Scientist: The site on this DUF1825 domain-containing protein from Kyanoviridae is a helical surface where greasy side chains mingle with polar and charged ones. How does a small binder cover the first kind without stranding the second away from water?

The target sequence is: MSFLDSEYVRASLVDIHELQEDIYKDVMRFPHMTDTEKYEHISKLEELLEKQKIMYTRVALSDDPEAIQIKENIVDAAKMLGVPGEVDPGTLFDSMYQTITRLKGMLEETLDD

The starting design, a 63-residue minibinder with two helices, is: MSKKKKKILIKIVEAIAELIAILRIIYPAMVGPLTKEELKKVYKKMKKIEKKIVKKLEKELNQ

This is the structural model for those sequences.
Amino acid sequence: MSFLDSEYVRASLVDIHELQEDIYKDVMRFPHMTDTEKYEHISKLEELLEKQKIMYTRVALSDDPEAIQIKENIVDAAKMLGVPGEVDPGTLFDSMYQTITRLKGMLEETLDD
Amino acid sequence: MSKKKKKILIKIVEAIAELIAILRIIYPAMVGPLTKEELKKVYKKMKKIEKKIVKKLEKELNQ
């Protein structure tokens, strides 16, 4: 069975796609959202990041030739994002988690009176 | 909305748009084989979209 033939993998990719579109459609509205909506938007972004990291881990652990090709594609995409030296996708995900933590802190600064 | 609050919100949206652009580049790599040239085109397209989002939002909030 190829990597992409797994129903779990396919369902996860559908979830990732749907969440990406949901987040993308609302980004321009972010400054006009209620405080609750802003936290929900950042939480969706955090959920998306977690889903993509889990999928990357499954890809990286698979011996399937299709997964090996997908891993190479992800590595190539990470290199295009301009990190000096060799970019491990795990390091990229860690930096994005750090950014989300910083965003939550910044949002809290807009809420304090 | 105070000027400080507007500046913080613009920075938040800039960061969100950057994260979205990164994640939208990684996703096509997961769903199927793309050539290196196709990935470059997706990257350029996403960077253009990111710039448009930031520019439009800065204009909107600075009115």

Colleague: We can take it one change at a time, comparing each with the best design so far. All the structures and outcomes here come from computation, and none from measurement.

Scientist: The first round is K36->L. This lysine in the binder's second helix only grazes target M80. Would that be an upgrade for binding?

Colleague: No, the prediction is more of a wash. Leucine brushes target D76 and M80, probably too lightly for its greasiness to count. K36 stays.

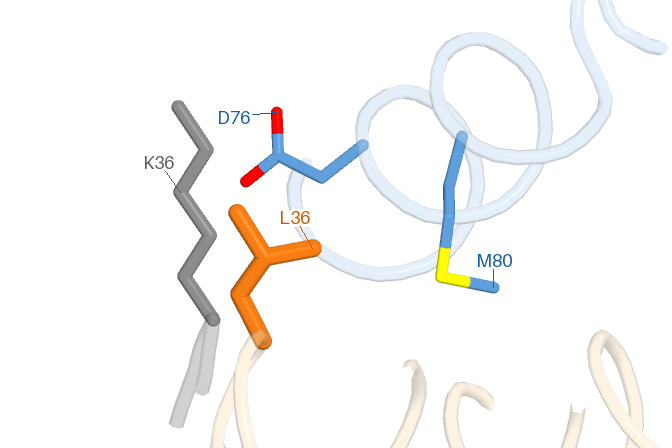
Binder K36->L near target D76 and M80, with the old side chain gray, the new one orange and target residues blue. Dashes in these pictures mark polar contacts in a single prediction; the description keeps to bonds found in a majority of the models.

Scientist: In the first helix, binder I20 rests against target I23 and Y24. What is the expected outcome of I20->L?

Colleague: Likely comparable, so I20 stays. Leucine keeps those partners and adds target L45, while binder I16 loses target H41. It looks like an even trade.

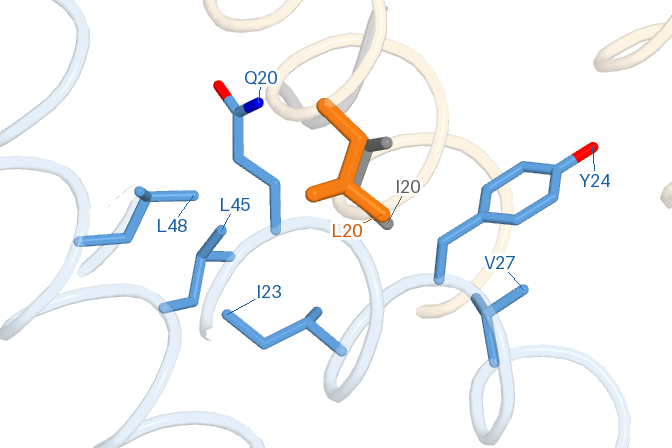
Binder I20->L among target I23, Y24, V27 and L45.

Scientist: Binder L9 lies against target F30, K38 and T110. Would you expect L9->K to help engage the target?

Colleague: No, it should hinder engagement, and L9 stays. The variant has no reliably predicted placement, so its contacts are unknown. Plausibly, lysine gives up greasy contact with F30 and brings a positive charge beside the target's own K38.

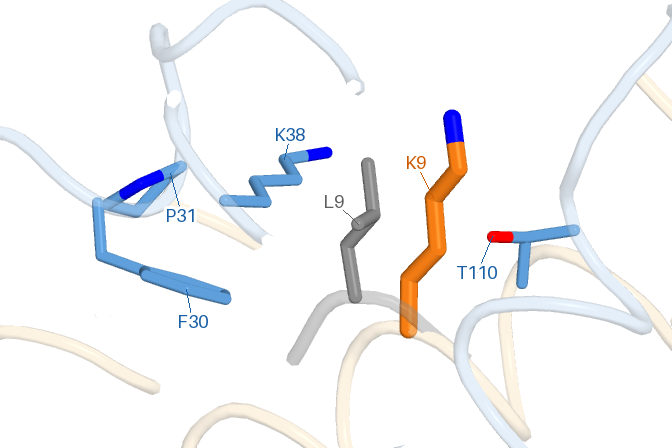
Binder L9->K with target F30, P31, K38 and T110.

Scientist: Binder K56, in the second helix, leans on target M28. Is K56->R enhancing, neutral or detrimental for affinity?

Colleague: Neutral, as predicted. Arginine leans on the same methionine, and either long, positive side chain seems to serve. K56 remains.

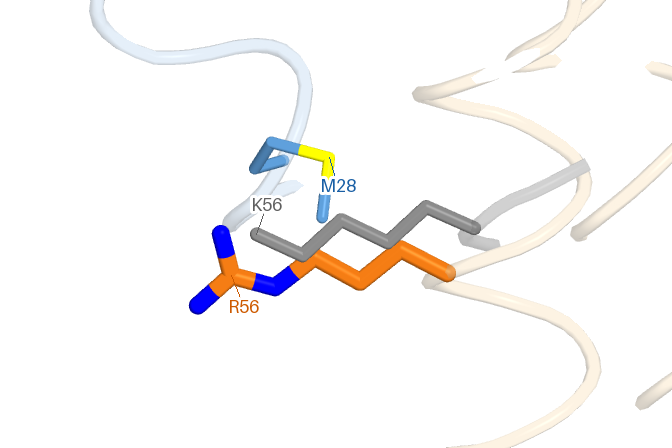
Binder K56->R beside target M28.

Scientist: Next door, binder L57 touches target M28 and P31. Does L57->M make a weaker binder?

Colleague: No, predicted binding is about unchanged, so leucine remains. Methionine meets the same partners, apparently as a like-for-like hydrophobic replacement. Binder L39 also picks up target D76, with no evident benefit.

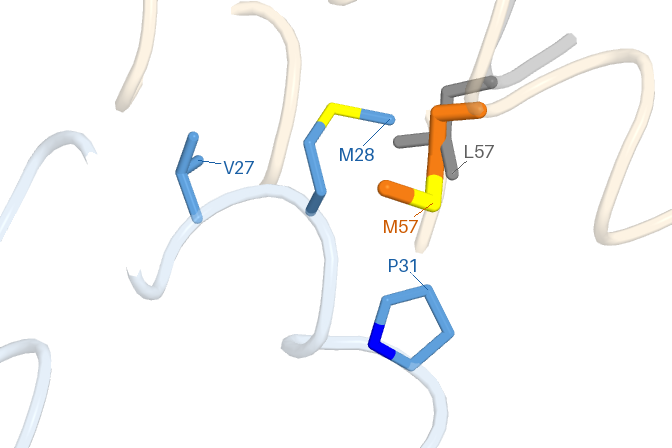
Binder L57->M near target V27, M28 and P31.

Scientist: Binder I12 nestles among target F30, L103, M106 and L107. Would I12->L be preferred over the best design so far?

Colleague: No, the isoleucine version is predicted to bind better and stays. The variant cannot be placed on the target with confidence. Both residues are equally bulky, so I infer that this hydrophobic cluster is sensitive to where the side chain branches.

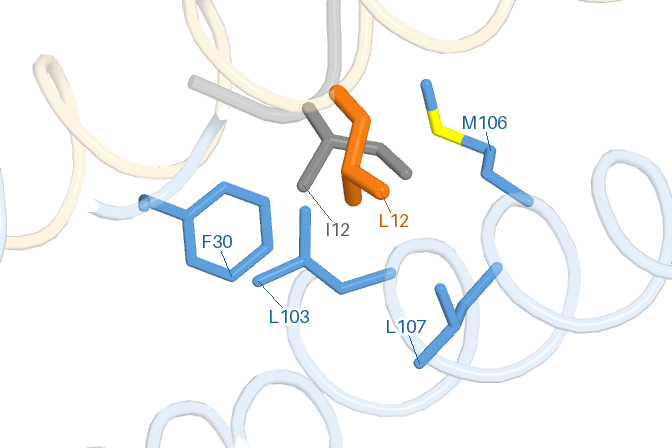
Binder I12->L among target F30, L103, M106 and L107.

Scientist: Binder V31, at the end of the first helix, contacts target L13. Suppose someone swapped in V31->T. Is that an upgrade?

Colleague: Yes, a predicted upgrade, and it joins the best design so far. Threonine leaves L13 and just skims target L4, while binder L39 gains target D76. That last contact also appears with the neutral L57->M, so the contacts don't explain the gain. Perhaps a hydroxyl suits this edge better than a methyl.

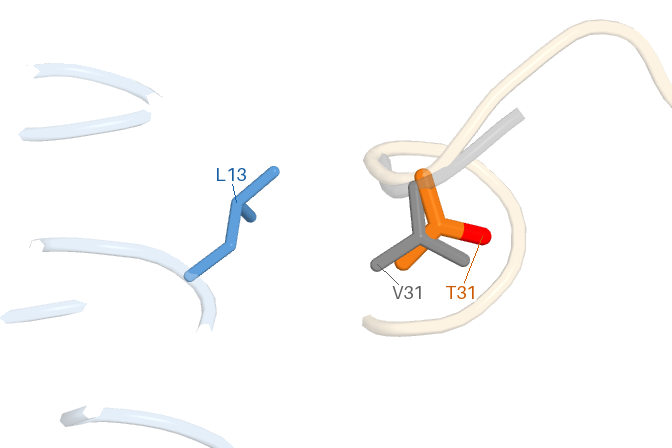
Binder V31->T near target L13.

Scientist: Binder K5 now rests on target T110 and hydrogen-bonds to its backbone. What outcome do you expect for K5->E?

Colleague: Likely impaired, so K5 stays. Glutamate loses the hydrogen bond and hardly reaches T110, and binder L9 shifts from T110 to target P31. Glutamate cannot donate to a backbone carbonyl as lysine can, and nearby target D112 may repel it.

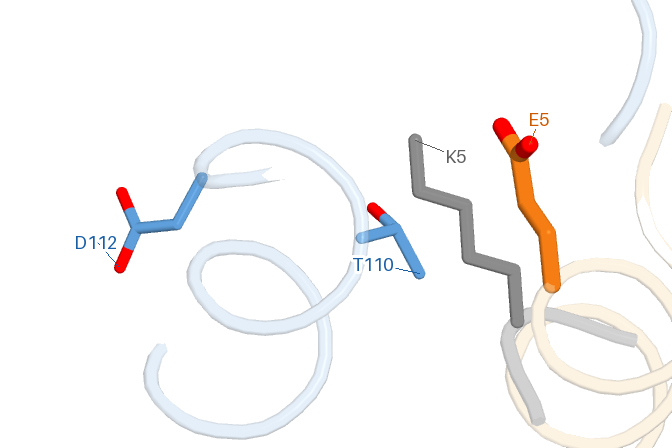
Binder K5->E near target T110 and D112.

Scientist: Binder K40, in the second helix, lies against target M80. Should K40->V help engagement?

Colleague: No, it is expected to hinder it, and K40 stays. Valine still touches M80, but binder L39 loses target D76, while binder L9 gains target P31. Lysine's length or charge may matter, and valine is also a poorer helix former.

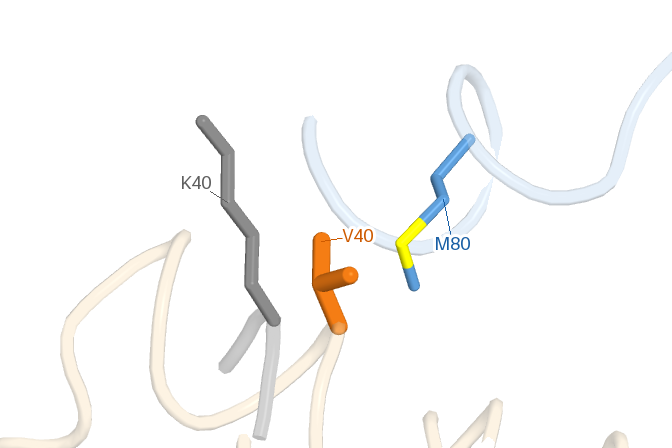
Binder K40->V beside target M80.

Scientist: Binder A29, late in the first helix, sits against target N73 and I74. How would you classify A29->V?

Colleague: Detrimental in the prediction, so alanine remains. Valine keeps both partners, yet binder I20 loses target V27 and binder L39 loses target D76. The extra bulk probably props the binder away from the surface.

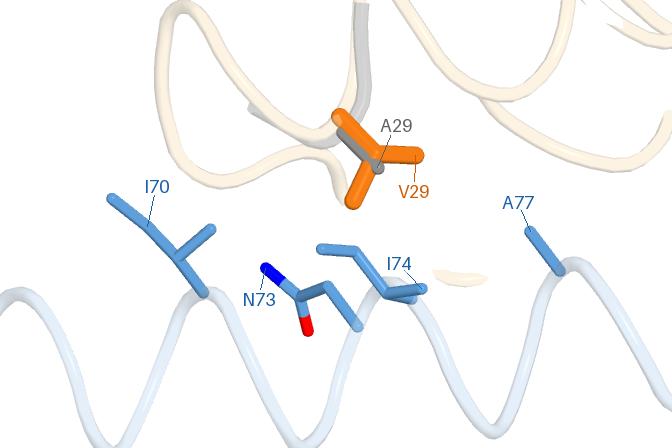
Binder A29->V among target I70, N73, I74 and A77.

Scientist: Binder L39 contacts target D76, A77 and M80. Does L39->Y weaken binding?

Colleague: Yes, it is modelled as weaker, and L39 stays. Tyrosine keeps A77 and M80 but drops D76. Binder I25 gains target L81, but binder K40 and Y43 come off M80, and binder I53 comes off target Y24. The ring seems to displace the second helix.

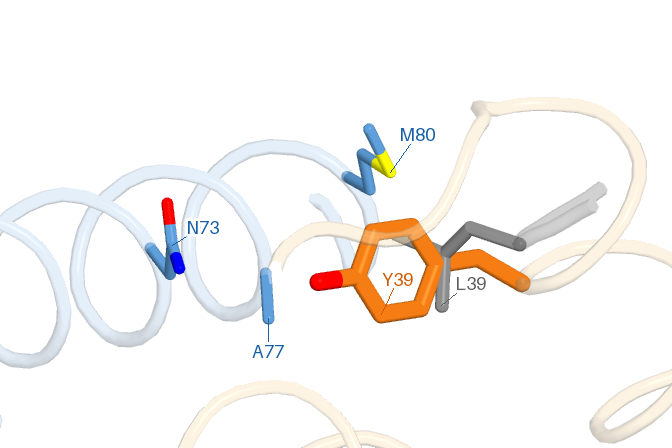
Binder L39->Y near target N73, A77 and M80, with the old binder laid onto the new pose.

Scientist: Back to binder L57, against target M28 and P31. Would L57->Y be preferred?

Colleague: Yes, it is predicted to bind better, and it is carried forward with T31. Tyrosine keeps P31 and trades M28 for target F30. Binder I16 gains target L103, although binder Y43, I53 and L61 lose target L81, M28 and P31, respectively. An aromatic ring plausibly fits against proline and phenylalanine in a way that leucine and methionine cannot.

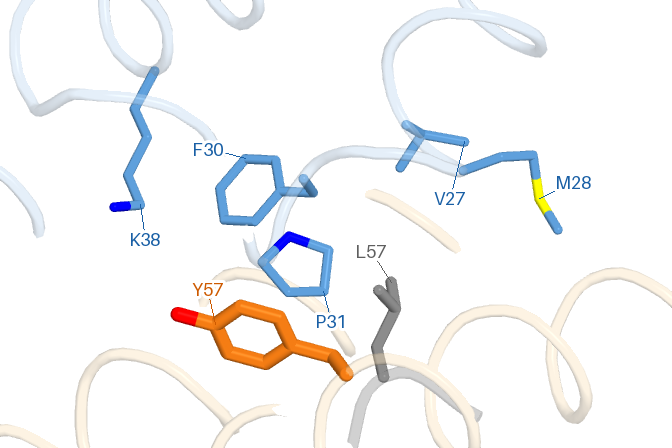
Binder L57->Y near target M28, F30 and P31.

Scientist: Binder K40 still rests on target M80. Would K40->D be an upgrade?

Colleague: No, a large predicted downgrade, so lysine stays. Aspartate scarcely reaches M80, and regained contacts from binder Y43 to target L81 and binder I53 to target M28 don't compensate. Like valine, it is short and lacks the positive charge. Its negative charge may also be unwelcome near target D76.

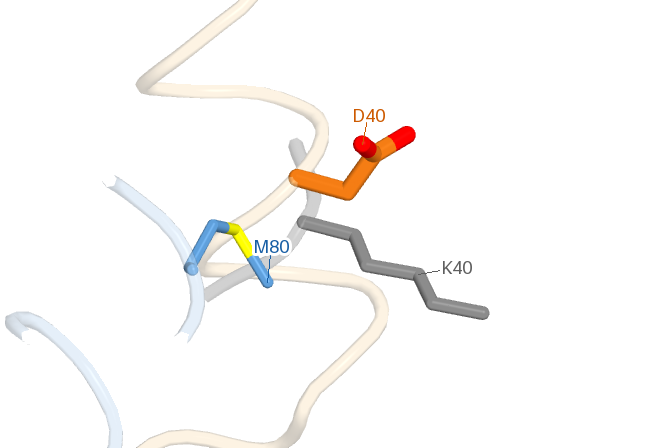
Binder K40->D beside target M80.

Scientist: With Y57 in place, binder L39 still touches target D76, A77 and M80. What is expected of L39->Y now?

Colleague: Likely impaired, and severely, so L39 remains. Tyrosine hydrogen-bonds to the backbone of target N73 and keeps A77 and M80, but again loses D76. Binder I16 loses target L103, while binder I53 regains target M28. The ring is probably too big here, with or without a hydrogen bond.

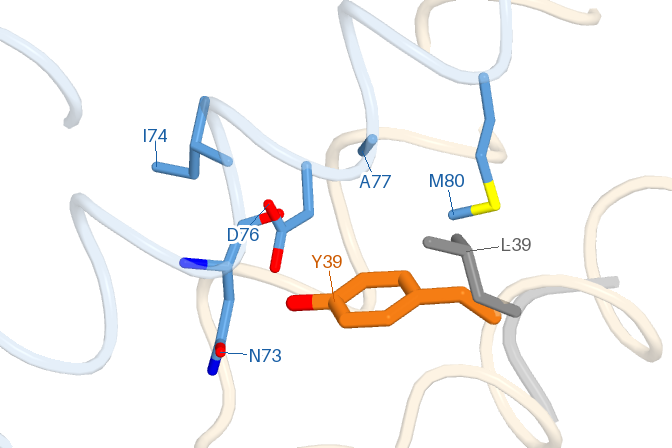
Binder L39->Y among target N73, D76, A77 and M80.

Scientist: Binder M30, near the end of the first helix, fits against target Q52, M55 and I74. Would M30->Q help?

Colleague: No, it should hinder engagement greatly, and M30 stays. Glutamine keeps M55 and I74 and hydrogen-bonds to the backbone of Q52. Binder P33 and Y43 gain target Q69 and L81, while binder L19 loses target I100. Burying an amide among greasy neighbours likely costs more than the bond repays.

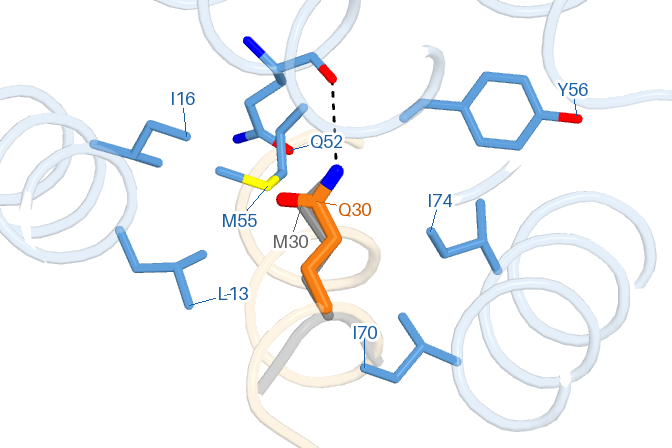
Binder M30->Q among target Q52, M55, Y56 and I74.

Scientist: Binder I8, early in the first helix, touches target M106, E109 and T110. Is I8->L enhancing, neutral or detrimental?

Colleague: Neutral by prediction, so I8 remains. Leucine keeps the same partners, and binder Y43 regains target L81. This more polar rim seems less particular about shape than the cluster around binder I12.

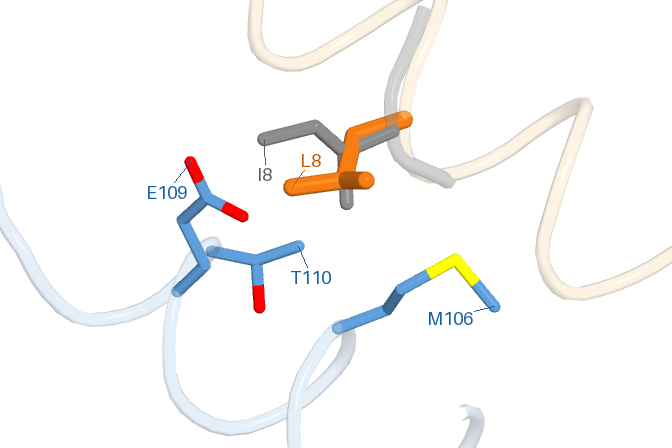
Binder I8->L beside target M106, E109 and T110.

Scientist: Binder I49, in the second helix, sits against target Y24. Does I49->S make a weaker binder?

Colleague: No, a stronger one in the prediction, and it joins T31 and Y57. Serine hydrogen-bonds to Y24, binder R24 settles against that same tyrosine, and binder I53 regains target M28. A small polar residue may both satisfy the tyrosine's hydroxyl and let its neighbours close in.

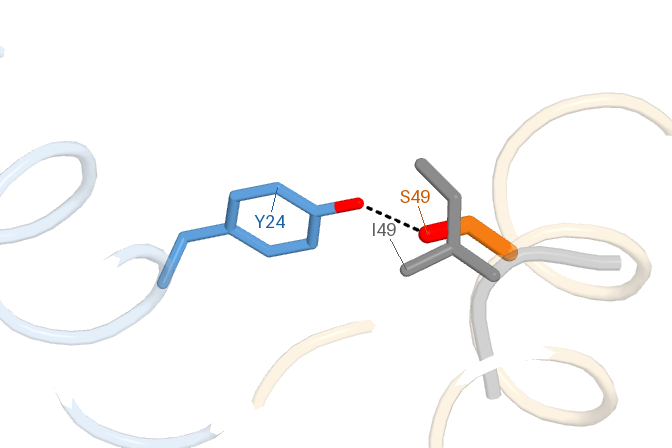
Binder I49->S beside target Y24.

Scientist: Binder I20 now contacts target I23 and V27. Would I20->L be preferred in this setting?

Colleague: No, neither is predicted to bind better, so I20 stays. Leucine keeps I23 and exchanges V27 for target Y24. Binder S49 loses its hydrogen bond, and binder K11 and I26 lose target M106 and F93. The even result suggests that the hydrogen bond is not the whole of serine's benefit.

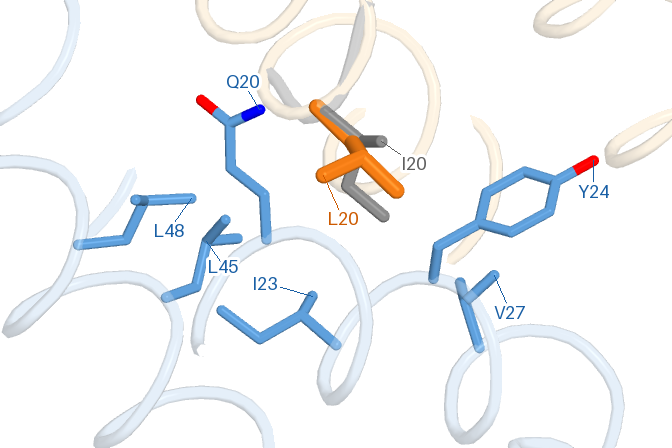
Binder I20->L among target I23, Y24, V27 and L45.

Scientist: Which design comes out best overall?

Colleague: The one carrying V31->T/I49->S/L57->Y. It is predicted to bind far better than the start, with a confidently modelled interface.

Its sequence is: MSKKKKKILIKIVEAIAELIAILRIIYPAMTGPLTKEELKKVYKKMKKSEKKIVKKYEKELNQ

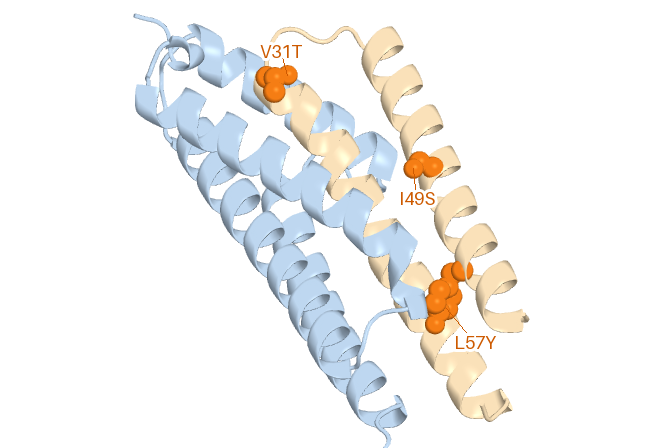
The final complex, with the target pale blue, the binder pale orange and the side chains changed by V31->T/I49->S/L57->Y as orange spheres.

Scientist: So what does this target want from a binder?

Colleague: The predictions favor a hydrophobic face on the first helix. Binder I12 fits among target F30, L103, M106 and L107, while binder I16, L19, I22 and L23 cover a stretch including target L45, L48 and M96, and binder Y27 hydrogen-bonds to the backbone of target L13. Of these, only I12 is varied, and it prefers isoleucine to leucine, whereas binder positions 8 and 20 accept either. Binder position 9 favors leucine, 29 a small alanine and 30 a nonpolar methionine.

On the second helix, they favor leucine at 39 and a long, positive lysine at 40 against target M80, and an aromatic ring at 57 against target F30 and P31. Polar groups suit selected spots on the binder: lysine at 5 by target T110 and D112, threonine at 31, and serine at 49 by target Y24.

They disfavor acids at binder positions 5 and 40, valine at 40, lysine at 9, extra bulk at 29 and 39, and glutamine at 30, where even a new hydrogen bond does not make up for a polar group in a greasy pocket.